The binder covers a helical surface of Direct IAP-binding protein with low pI, from Hymenoptera, where exposed leucines and isoleucines lie among polar and charged side chains.

Target sequence: MAFKQITLILKRLKPIQRIVFYATTPMFVHPHPPKKPNDDQKLQFEASNLSYDYLLKQSTINAVNSASEALTVTFTAIETTSKEYRELLTKLIILMNQAILQEVNDSHWDEILLLRSEIQEKKEIIVRFIGYMDYVHKMSEAASEISFLAGMDNLSITLTQRIDDALSKIQIEKNSNSELETEYTKVQEESIRNCK

Starting nanobody (VHH) sequence: EVQLVESGGGLVQPGGSLRLSCAASGRTFSGSIAGWYRQAPGKGRELVAGISSSGNYAGYADSVKGRFTISRDNAKNTLYLQMNSLRPEDTAVYYCAFIPDYSEIKNPSDGFYWGQGTLVTVSS

The predicted pose of the binder on its target:
Amino acid sequence: MAFKQITLILKRLKPIQRIVFYATTPMFVHPHPPKKPNDDQKLQFEASNLSYDYLLKQSTINAVNSASEALTVTFTAIETTSKEYRELLTKLIILMNQAILQEVNDSHWDEILLLRSEIQEKKEIIVRFIGYMDYVHKMSEAASEISFLAGMDNLSITLTQRIDDALSKIQIEKNSNSELETEYTKVQEESIRNCK
Amino acid sequence: EVQLVESGGGLVQPGGSLRLSCAASGRTFSGSIAGWYRQAPGKGRELVAGISSSGNYAGYADSVKGRFTISRDNAKNTLYLQMNSLRPEDTAVYYCAFIPDYSEIKNPSDGFYWGQGTLVTVSS
């Protein structure tokens, strides 16, 4: 079923029927093993498991899983790009110090120029990922709150811990980047002072 | 009065490994950025690897990335270069260097410091 066809079906449904459609209509058909009935008393309550309470709990679990994945992916992108950024910055700082303290050839200046371009690109990417993380954070906090409201306290507590862990790890990356950026600023200021 | 002494160079076959050491004396370099440079015959001296004063951040030339590892032991005032998967193109005289922090330079002679160099030859 094409995405546009699914969209048209959803527009015809009432809000609760859309929730049921999303929760009970997978995009790919899987064989479902038949569940054995638990008790005769539960058969009627299992037919009512499509209640708003059941559907909200299922959607909440999905939101938490998506938020947790987004936290991990976004942090990994920030971490990986930050490590590459710090490697380039370390090389640049050394080459700049050398150029201030001794005579260097044109090839040395060419490498400095190339590194400054690459570093600027990596910094822009890091800034964009951190900006994206702000929205992932907001989404994750909302998922934690609805988990608490849905009576799933363990899920809410676990997600809150994952949010705090991701933010702490990102702060470590920011601090490490800032250390080298401060050192680069010192070298850049010295380079300017040595202009005749 | 500052002396940098490189060691660990030699003749090695392609694919082999060497570990270079640079012992510094005459002052403590725990506050200095450091690096390994190399100079092949008929070529200029190039930065191979650099390391921050803390040893926490390192950068490499593209030609050696993944094969070489720079490290330092600030307590021993020593810089290291572990060279793996050596190639004939790595043949050069290798120099260690320490770059002082500008705020710590008190005399004109406290500038950039070079070692004497250690020859690395990679040949079958």

Numbering runs sequentially along each chain, not by an antibody scheme. At the outset, the binder's CDR1 and framework meet target Ile94, CDR2 reaches target Arg86 and Leu180, and CDR3 covers the area around target Leu101. Every structure here, and every gain, loss or neutral effect, is computed rather than measured.

## Mutant 1: position 112

The edit p.Phe112Met replaces a CDR3 ring that rests on target Gln98. It is computed to be highly favorable, and this mutant becomes the working design. Methionine keeps that contact and adds target Leu101, so better coverage of this hydrophobic side chain probably explains the gain.

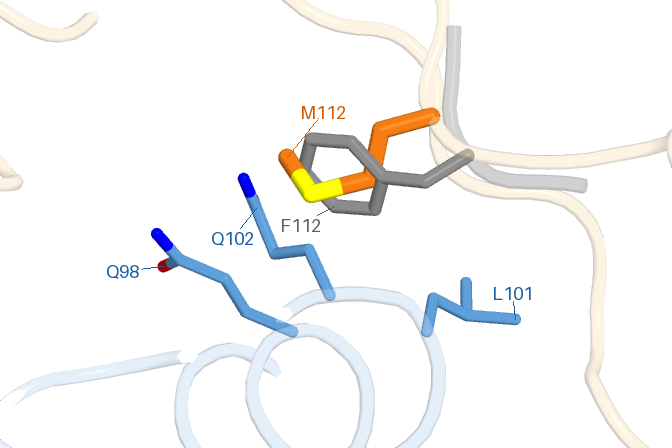
The edit p.Phe112Met, with the old side chain in gray, the new in orange, and target Gln98, Leu101 and Gln102 in blue. In every panel, a dashed line is a polar contact in that particular model; the discussion ignores those that don't recur across predictions.

## Mutant 2: position 50

In CDR2, p.Gly50Tyr puts a large ring where glycine only grazes target Thr90 and Ile94. The mutant is expected to be a much weaker binder and is dropped. No reliable bound arrangement emerges, suggesting too little room for tyrosine against the helix.

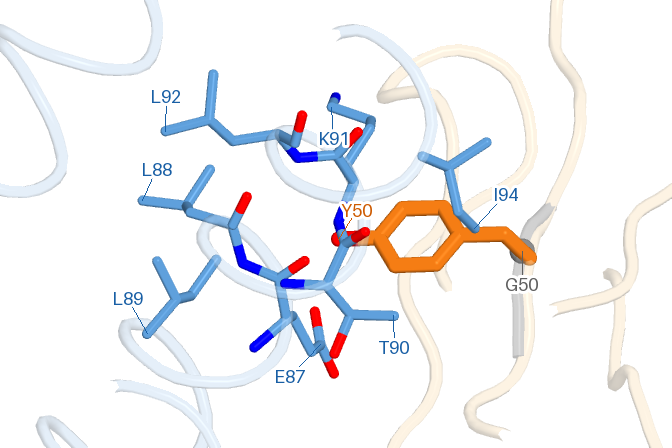
The edit p.Gly50Tyr, overlaid on the earlier pose near target Thr90, Lys91 and Ile94.

## Mutant 3: positions 33 and 50

Here p.Gly50Tyr is paired with p.Ile33Ser, which shortens a CDR1 residue lying against target Ile94 and Asn97. The pair is computed to be strongly unfavorable and is not kept. The binder cannot be placed with confidence, so any space that serine frees apparently fails to accommodate the tyrosine.

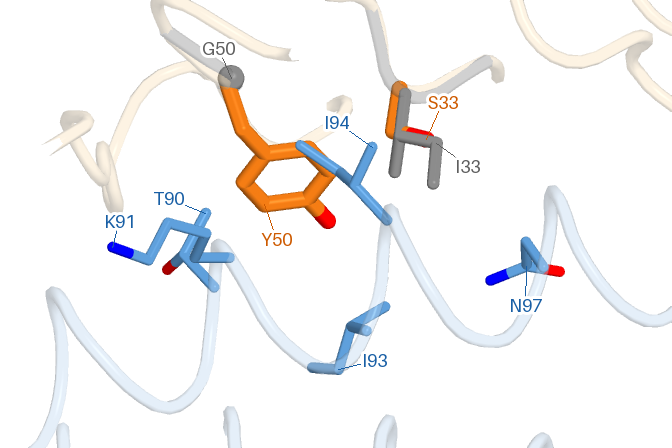
The edits p.Gly50Tyr and p.Ile33Ser, overlaid on the earlier pose near target Thr90, Ile94 and Asn97.

## Mutant 4: position 103

The edit p.Ser103Lys adds length and positive charge at a CDR3 site with no lasting target contact. A much weaker binder is expected, so serine stays. The complex becomes uncertain, and the contacts do not explain why.

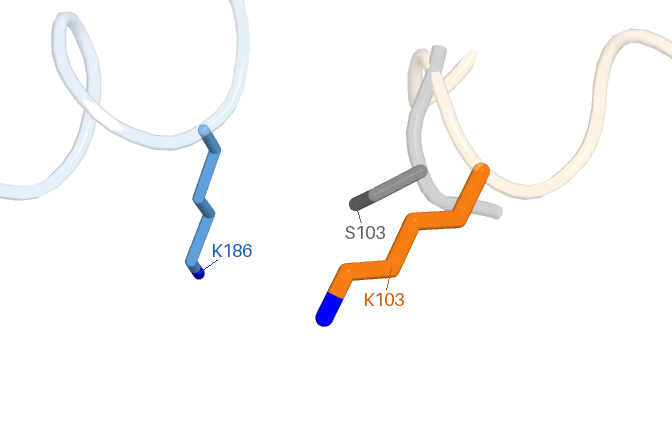
The edit p.Ser103Lys, overlaid on the earlier pose near target Lys186.

## Mutant 5: positions 57 and 108

This mutant combines p.Tyr57Phe in CDR2 with p.Pro108Leu in CDR3. The tyrosine lies against target Arg86, Ser176, Glu179 and Leu180 and hydrogen-bonds to Glu179, while the proline has no regular partner. Together the edits are computed to be favorable, and both enter the working design.

Phenylalanine preserves the packing without the hydrogen bond, and leucine reaches target Leu101 and Asn194. Binder Tyr102 also gains packing and a hydrogen bond with target Asn97, and binder Trp114 meets target Gln102. Broader contact around CDR3 may be responsible, but neither edit can be credited alone.

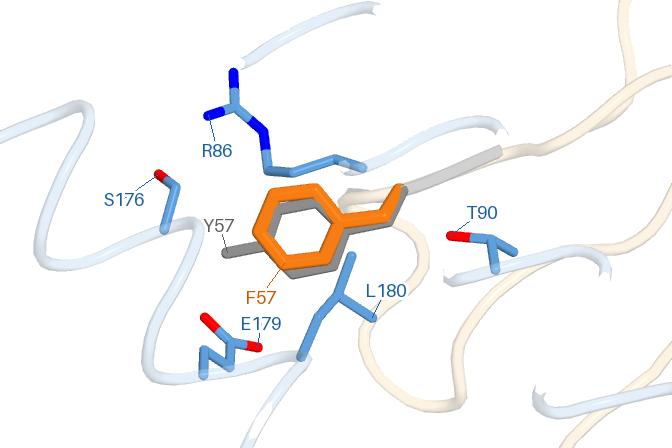
The edit p.Tyr57Phe beside target Arg86, Ser176, Glu179 and Leu180.

## Mutant 6: positions 50 and 51

The edits p.Gly50Ser and p.Ile51Gly alter CDR2 neighbors that both brush target Thr90 and Ile94. Expected to be a far weaker binder, this mutant is set aside. It has no dependable pose. Serine may crowd the interface, or losing isoleucine may loosen the nanobody's own packing.

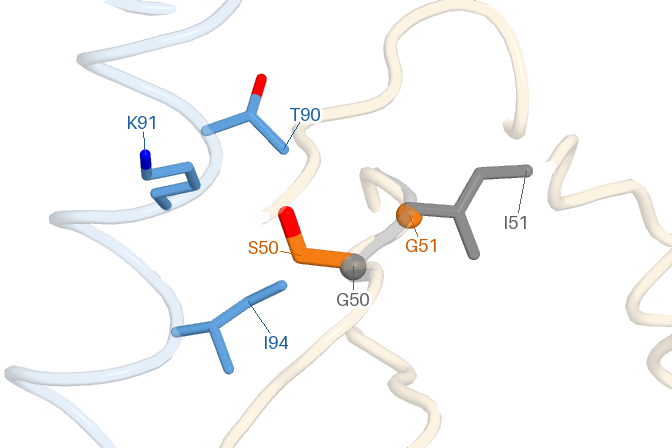
The edits p.Gly50Ser and p.Ile51Gly, overlaid on the earlier pose near target Thr90, Lys91 and Ile94.

## Mutant 7: position 59

With p.Gly59Ala, a methyl group appears where CDR2 skims target Glu87, Thr90 and Lys91. The edit is computed to be unfavorable, and glycine remains.

Alanine packs against target Thr90 and Lys91, and binder Tyr102 picks up target Val187. However, binder Tyr60 loses its backbone hydrogen bond to target Lys91, and binder Leu47 and Lys65 lose packing with target Leu95 and Glu87, respectively. The methyl may wedge the framework away from the helix.

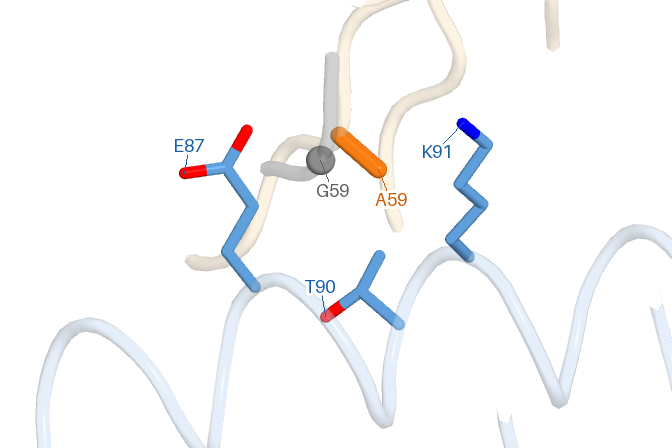
The edit p.Gly59Ala beside target Glu87, Thr90 and Lys91.

## Mutant 8: positions 57 and 112

The edit p.Phe57Lys replaces the ring spanning target Arg86 and Leu180, while p.Met112Gln replaces the methionine on target Gln98, Leu101 and Gln102. The combination is computed to be very unfavorable and is discarded. No convincing complex forms. Both edits make packing residues polar, and lysine may also repel target Arg86, though their effects cannot be separated.

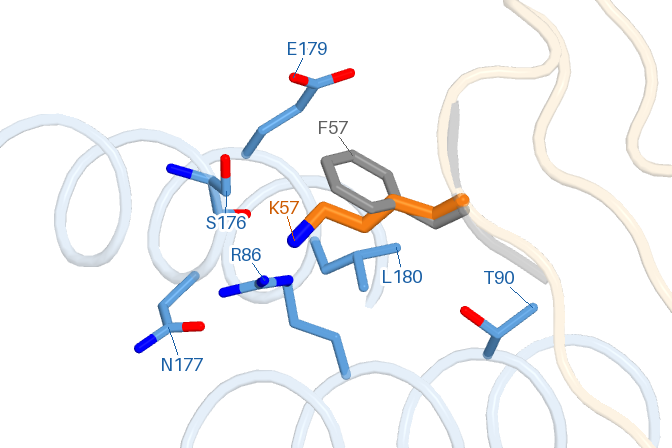
The edit p.Phe57Lys, overlaid on the earlier pose near target Arg86, Glu179 and Leu180.

## Mutant 9: position 112

The edit p.Met112Trp enlarges the side chain touching target Gln98, Leu101 and Gln102. It is computed to be about neutral, so the working design retains methionine. Tryptophan holds the same partners, while packing elsewhere shows both gains and losses. Reaching target Leu101, which the original phenylalanine did not, seems to matter more than exact shape.

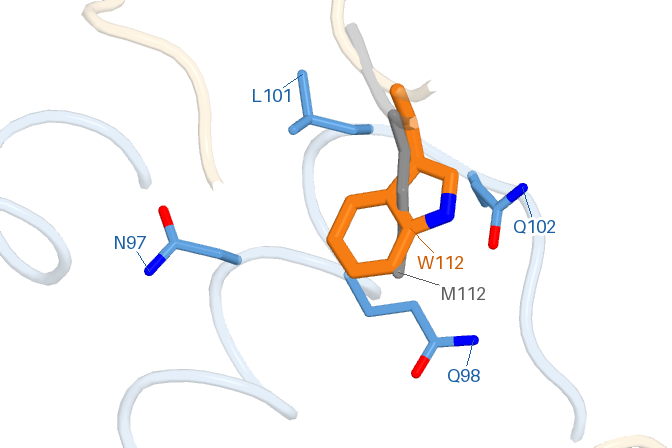
The edit p.Met112Trp beside target Gln98, Leu101 and Gln102.

## Mutant 10: position 99

In CDR3, p.Ile99Tyr replaces a branched side chain seated on target Asn97 and Leu101. The result is expected to be a much weaker binder and is left behind. Tyrosine adds target Ile94, and binder Ile33 and Pro100 gain packing, but binder Met112 loses target Gln98 and binder Trp114 loses target Gln102. The ring plausibly displaces the far end of the loop.

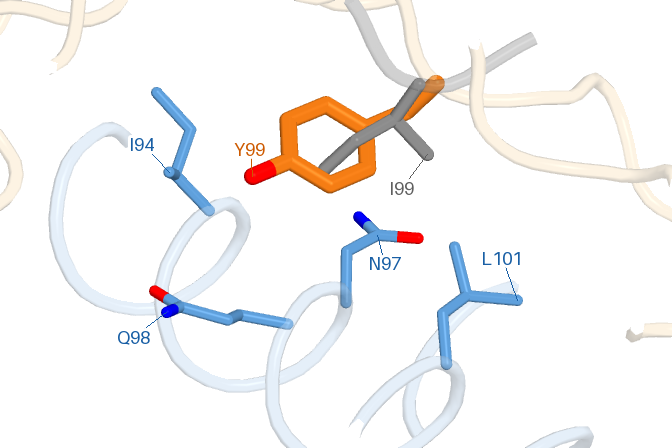
The edit p.Ile99Tyr beside target Ile94, Asn97, Gln98 and Leu101.

## Mutant 11: position 102

The edit p.Tyr102Thr shrinks a CDR3 residue that hydrogen-bonds to target Asn97 and also lies against target Ile100, Leu101 and Glu190. A weaker binder is expected, and tyrosine stays. Threonine keeps these interactions, yet binder Ile99 and Leu108 lose target Leu101, and binder Lys65 loses packing with target Glu87. The ring may help position the surrounding loop.

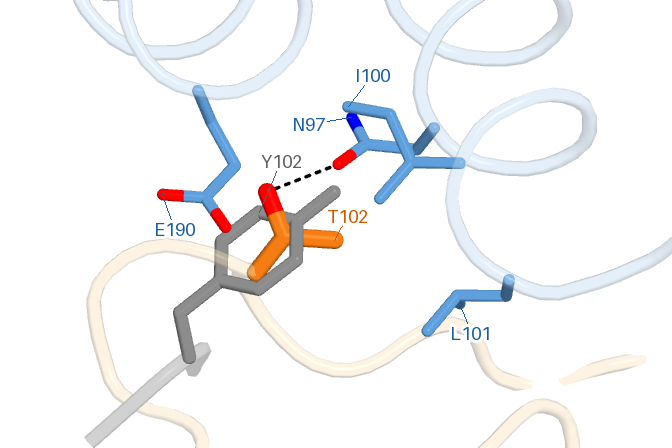
The edit p.Tyr102Thr beside target Asn97, Ile100, Leu101 and Glu190.

## Mutant 12: positions 52 and 108

Here p.Ser52Ile changes a CDR2 residue in light contact with target Thr90 and Glu183, and p.Leu108Pro removes the leucine on target Leu101 and Asn194. Binding is expected to be essentially unchanged, and neither edit is adopted. Isoleucine gains target Leu180 while proline makes no lasting contact, so the effects may cancel, or both may be small.

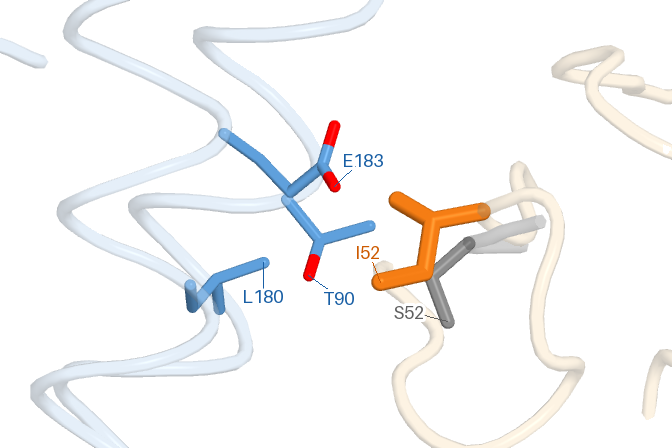
The edit p.Ser52Ile beside target Thr90, Leu180 and Glu183.

## Mutant 13: position 102

With p.Tyr102His, a smaller ring replaces the one bridging target Asn97, Ile100, Leu101 and Glu190. This is computed to be strongly unfavorable and is not carried forward. Histidine packs only against target Asn97 and Val187, without the hydrogen bond, and other binder residues lose contact with target Leu101 and Gln102. Its polar ring probably suits this partly hydrophobic patch poorly.

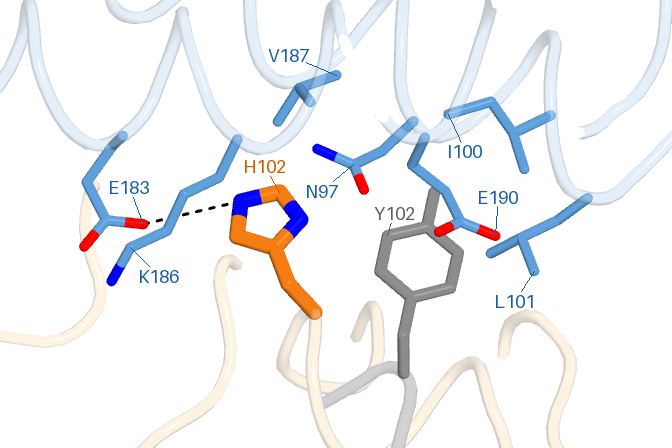
The edit p.Tyr102His beside target Asn97, Ile100, Leu101, Val187 and Glu190.

## Mutant 14: positions 50 and 108

The edit p.Gly50Arg replaces the glycine near target Thr90 and Ile94, and p.Leu108Met replaces the leucine on target Leu101 and Asn194. The mutant is expected to be a far weaker binder, leaving the working design unchanged. Its placement is unresolved. Crowding by arginine would fit the earlier results at position 50, although methionine could contribute.

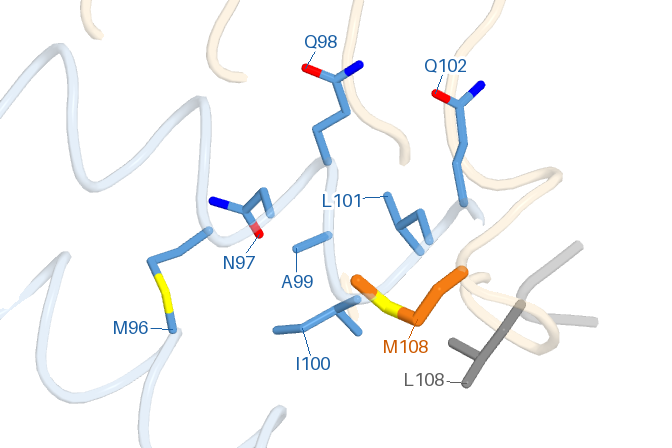
The edit p.Leu108Met, overlaid on the earlier pose near target Ile100 and Leu101.

## Mutant 15: position 57

The edit p.Phe57Trp widens the ring set against target Arg86, Ser176, Glu179 and Leu180. It is computed to be highly unfavorable, so phenylalanine remains. No trustworthy pose results, suggesting that this site accepts a single ring but not a fused pair.

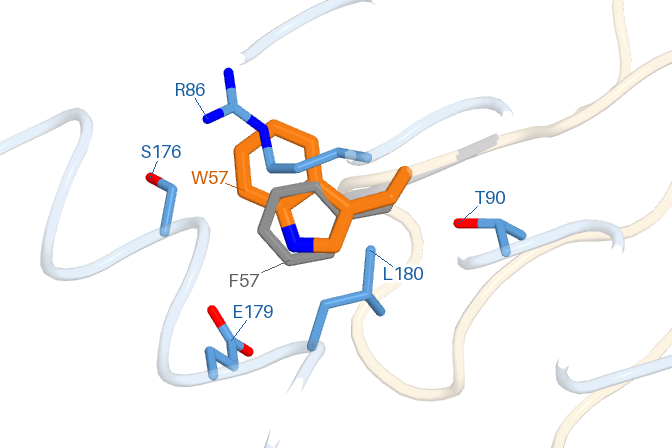
The edit p.Phe57Trp beside target Arg86, Ser176, Glu179 and Leu180.

## Mutant 16: position 33

In CDR1, p.Ile33Phe enlarges a residue that now packs only against target Ile94. The mutant is expected to be a stronger binder and becomes the working design.

Phenylalanine keeps target Ile94 and adds Thr90, Ile93, Leu180 and Glu183. Binder Pro100 takes over from Ile99 on target Leu101, while binder Lys65 and Met112 shed some packing. The ring likely fills space between the two helical stretches, outweighing those losses.

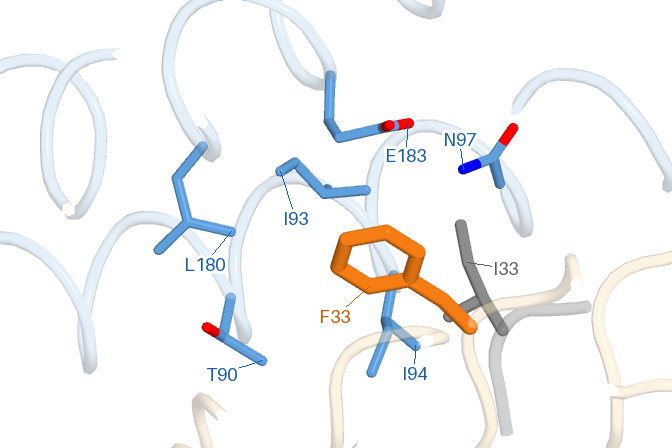
The edit p.Ile33Phe beside target Thr90, Ile93, Ile94, Leu180 and Glu183.

## Mutant 17: positions 50 and 100

This mutant joins p.Gly50Tyr, near target Thr90 and Ile94, with p.Pro100Asn, which replaces a CDR3 proline resting on target Leu101. The pair is computed to be very unfavorable and is rejected. The binder sits differently, with tyrosine just grazing target Thr90 and asparagine forming a backbone hydrogen bond to target Gln98. Bulk at position 50 may force the shift, but losing proline could also reshape the loop.

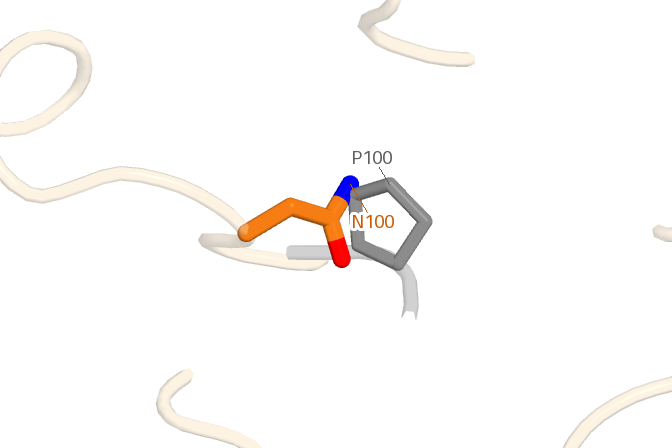
The edit p.Pro100Asn, with the old binder overlaid on the new pose and no target residue near enough to draw.

## What the predictions favor

The best design is mutant 16, which carries p.Ile33Phe, p.Tyr57Phe, p.Pro108Leu and p.Phe112Met. It has a confidently modelled interface and is expected to be a much stronger binder than the starting nanobody.

Final sequence: EVQLVESGGGLVQPGGSLRLSCAASGRTFSGSFAGWYRQAPGKGRELVAGISSSGNFAGYADSVKGRFTISRDNAKNTLYLQMNSLRPEDTAVYYCAFIPDYSEIKNLSDGMYWGQGTLVTVSS

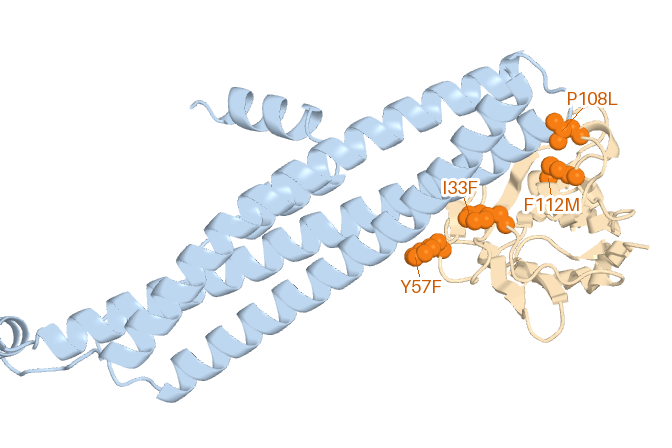
The final complex, with the target pale blue, the binder pale orange and side chains that differ from the start as orange spheres.

The predictions favor hydrophobic side chains sized to their sites. Phenylalanines at binder positions 33 and 57 span both helical stretches, and methionine or tryptophan at 112 covers target Gln98 and Leu101. Binder Tyr102 combines broad packing with a hydrogen bond to target Asn97, supported by binder Ile99 and Pro100. Binder Leu108 ends up against target Ile100 and Asn194, though its own benefit is unproven.

The framework contributes as well. Binder Leu47 lies on target Ile94 and Leu95, binder Tyr37 and Tyr60 hydrogen-bond to target Gln98 and Lys91, respectively, and binder Lys65 forms a salt bridge with target Glu87.

Where the binder passes close to the helix, at positions 50 and 59, the predictions favor keeping glycine. They argue against tryptophan at 57, tyrosine at 99, threonine or histidine at 102, lysine at 103, and polar replacements at 57 and 112 together.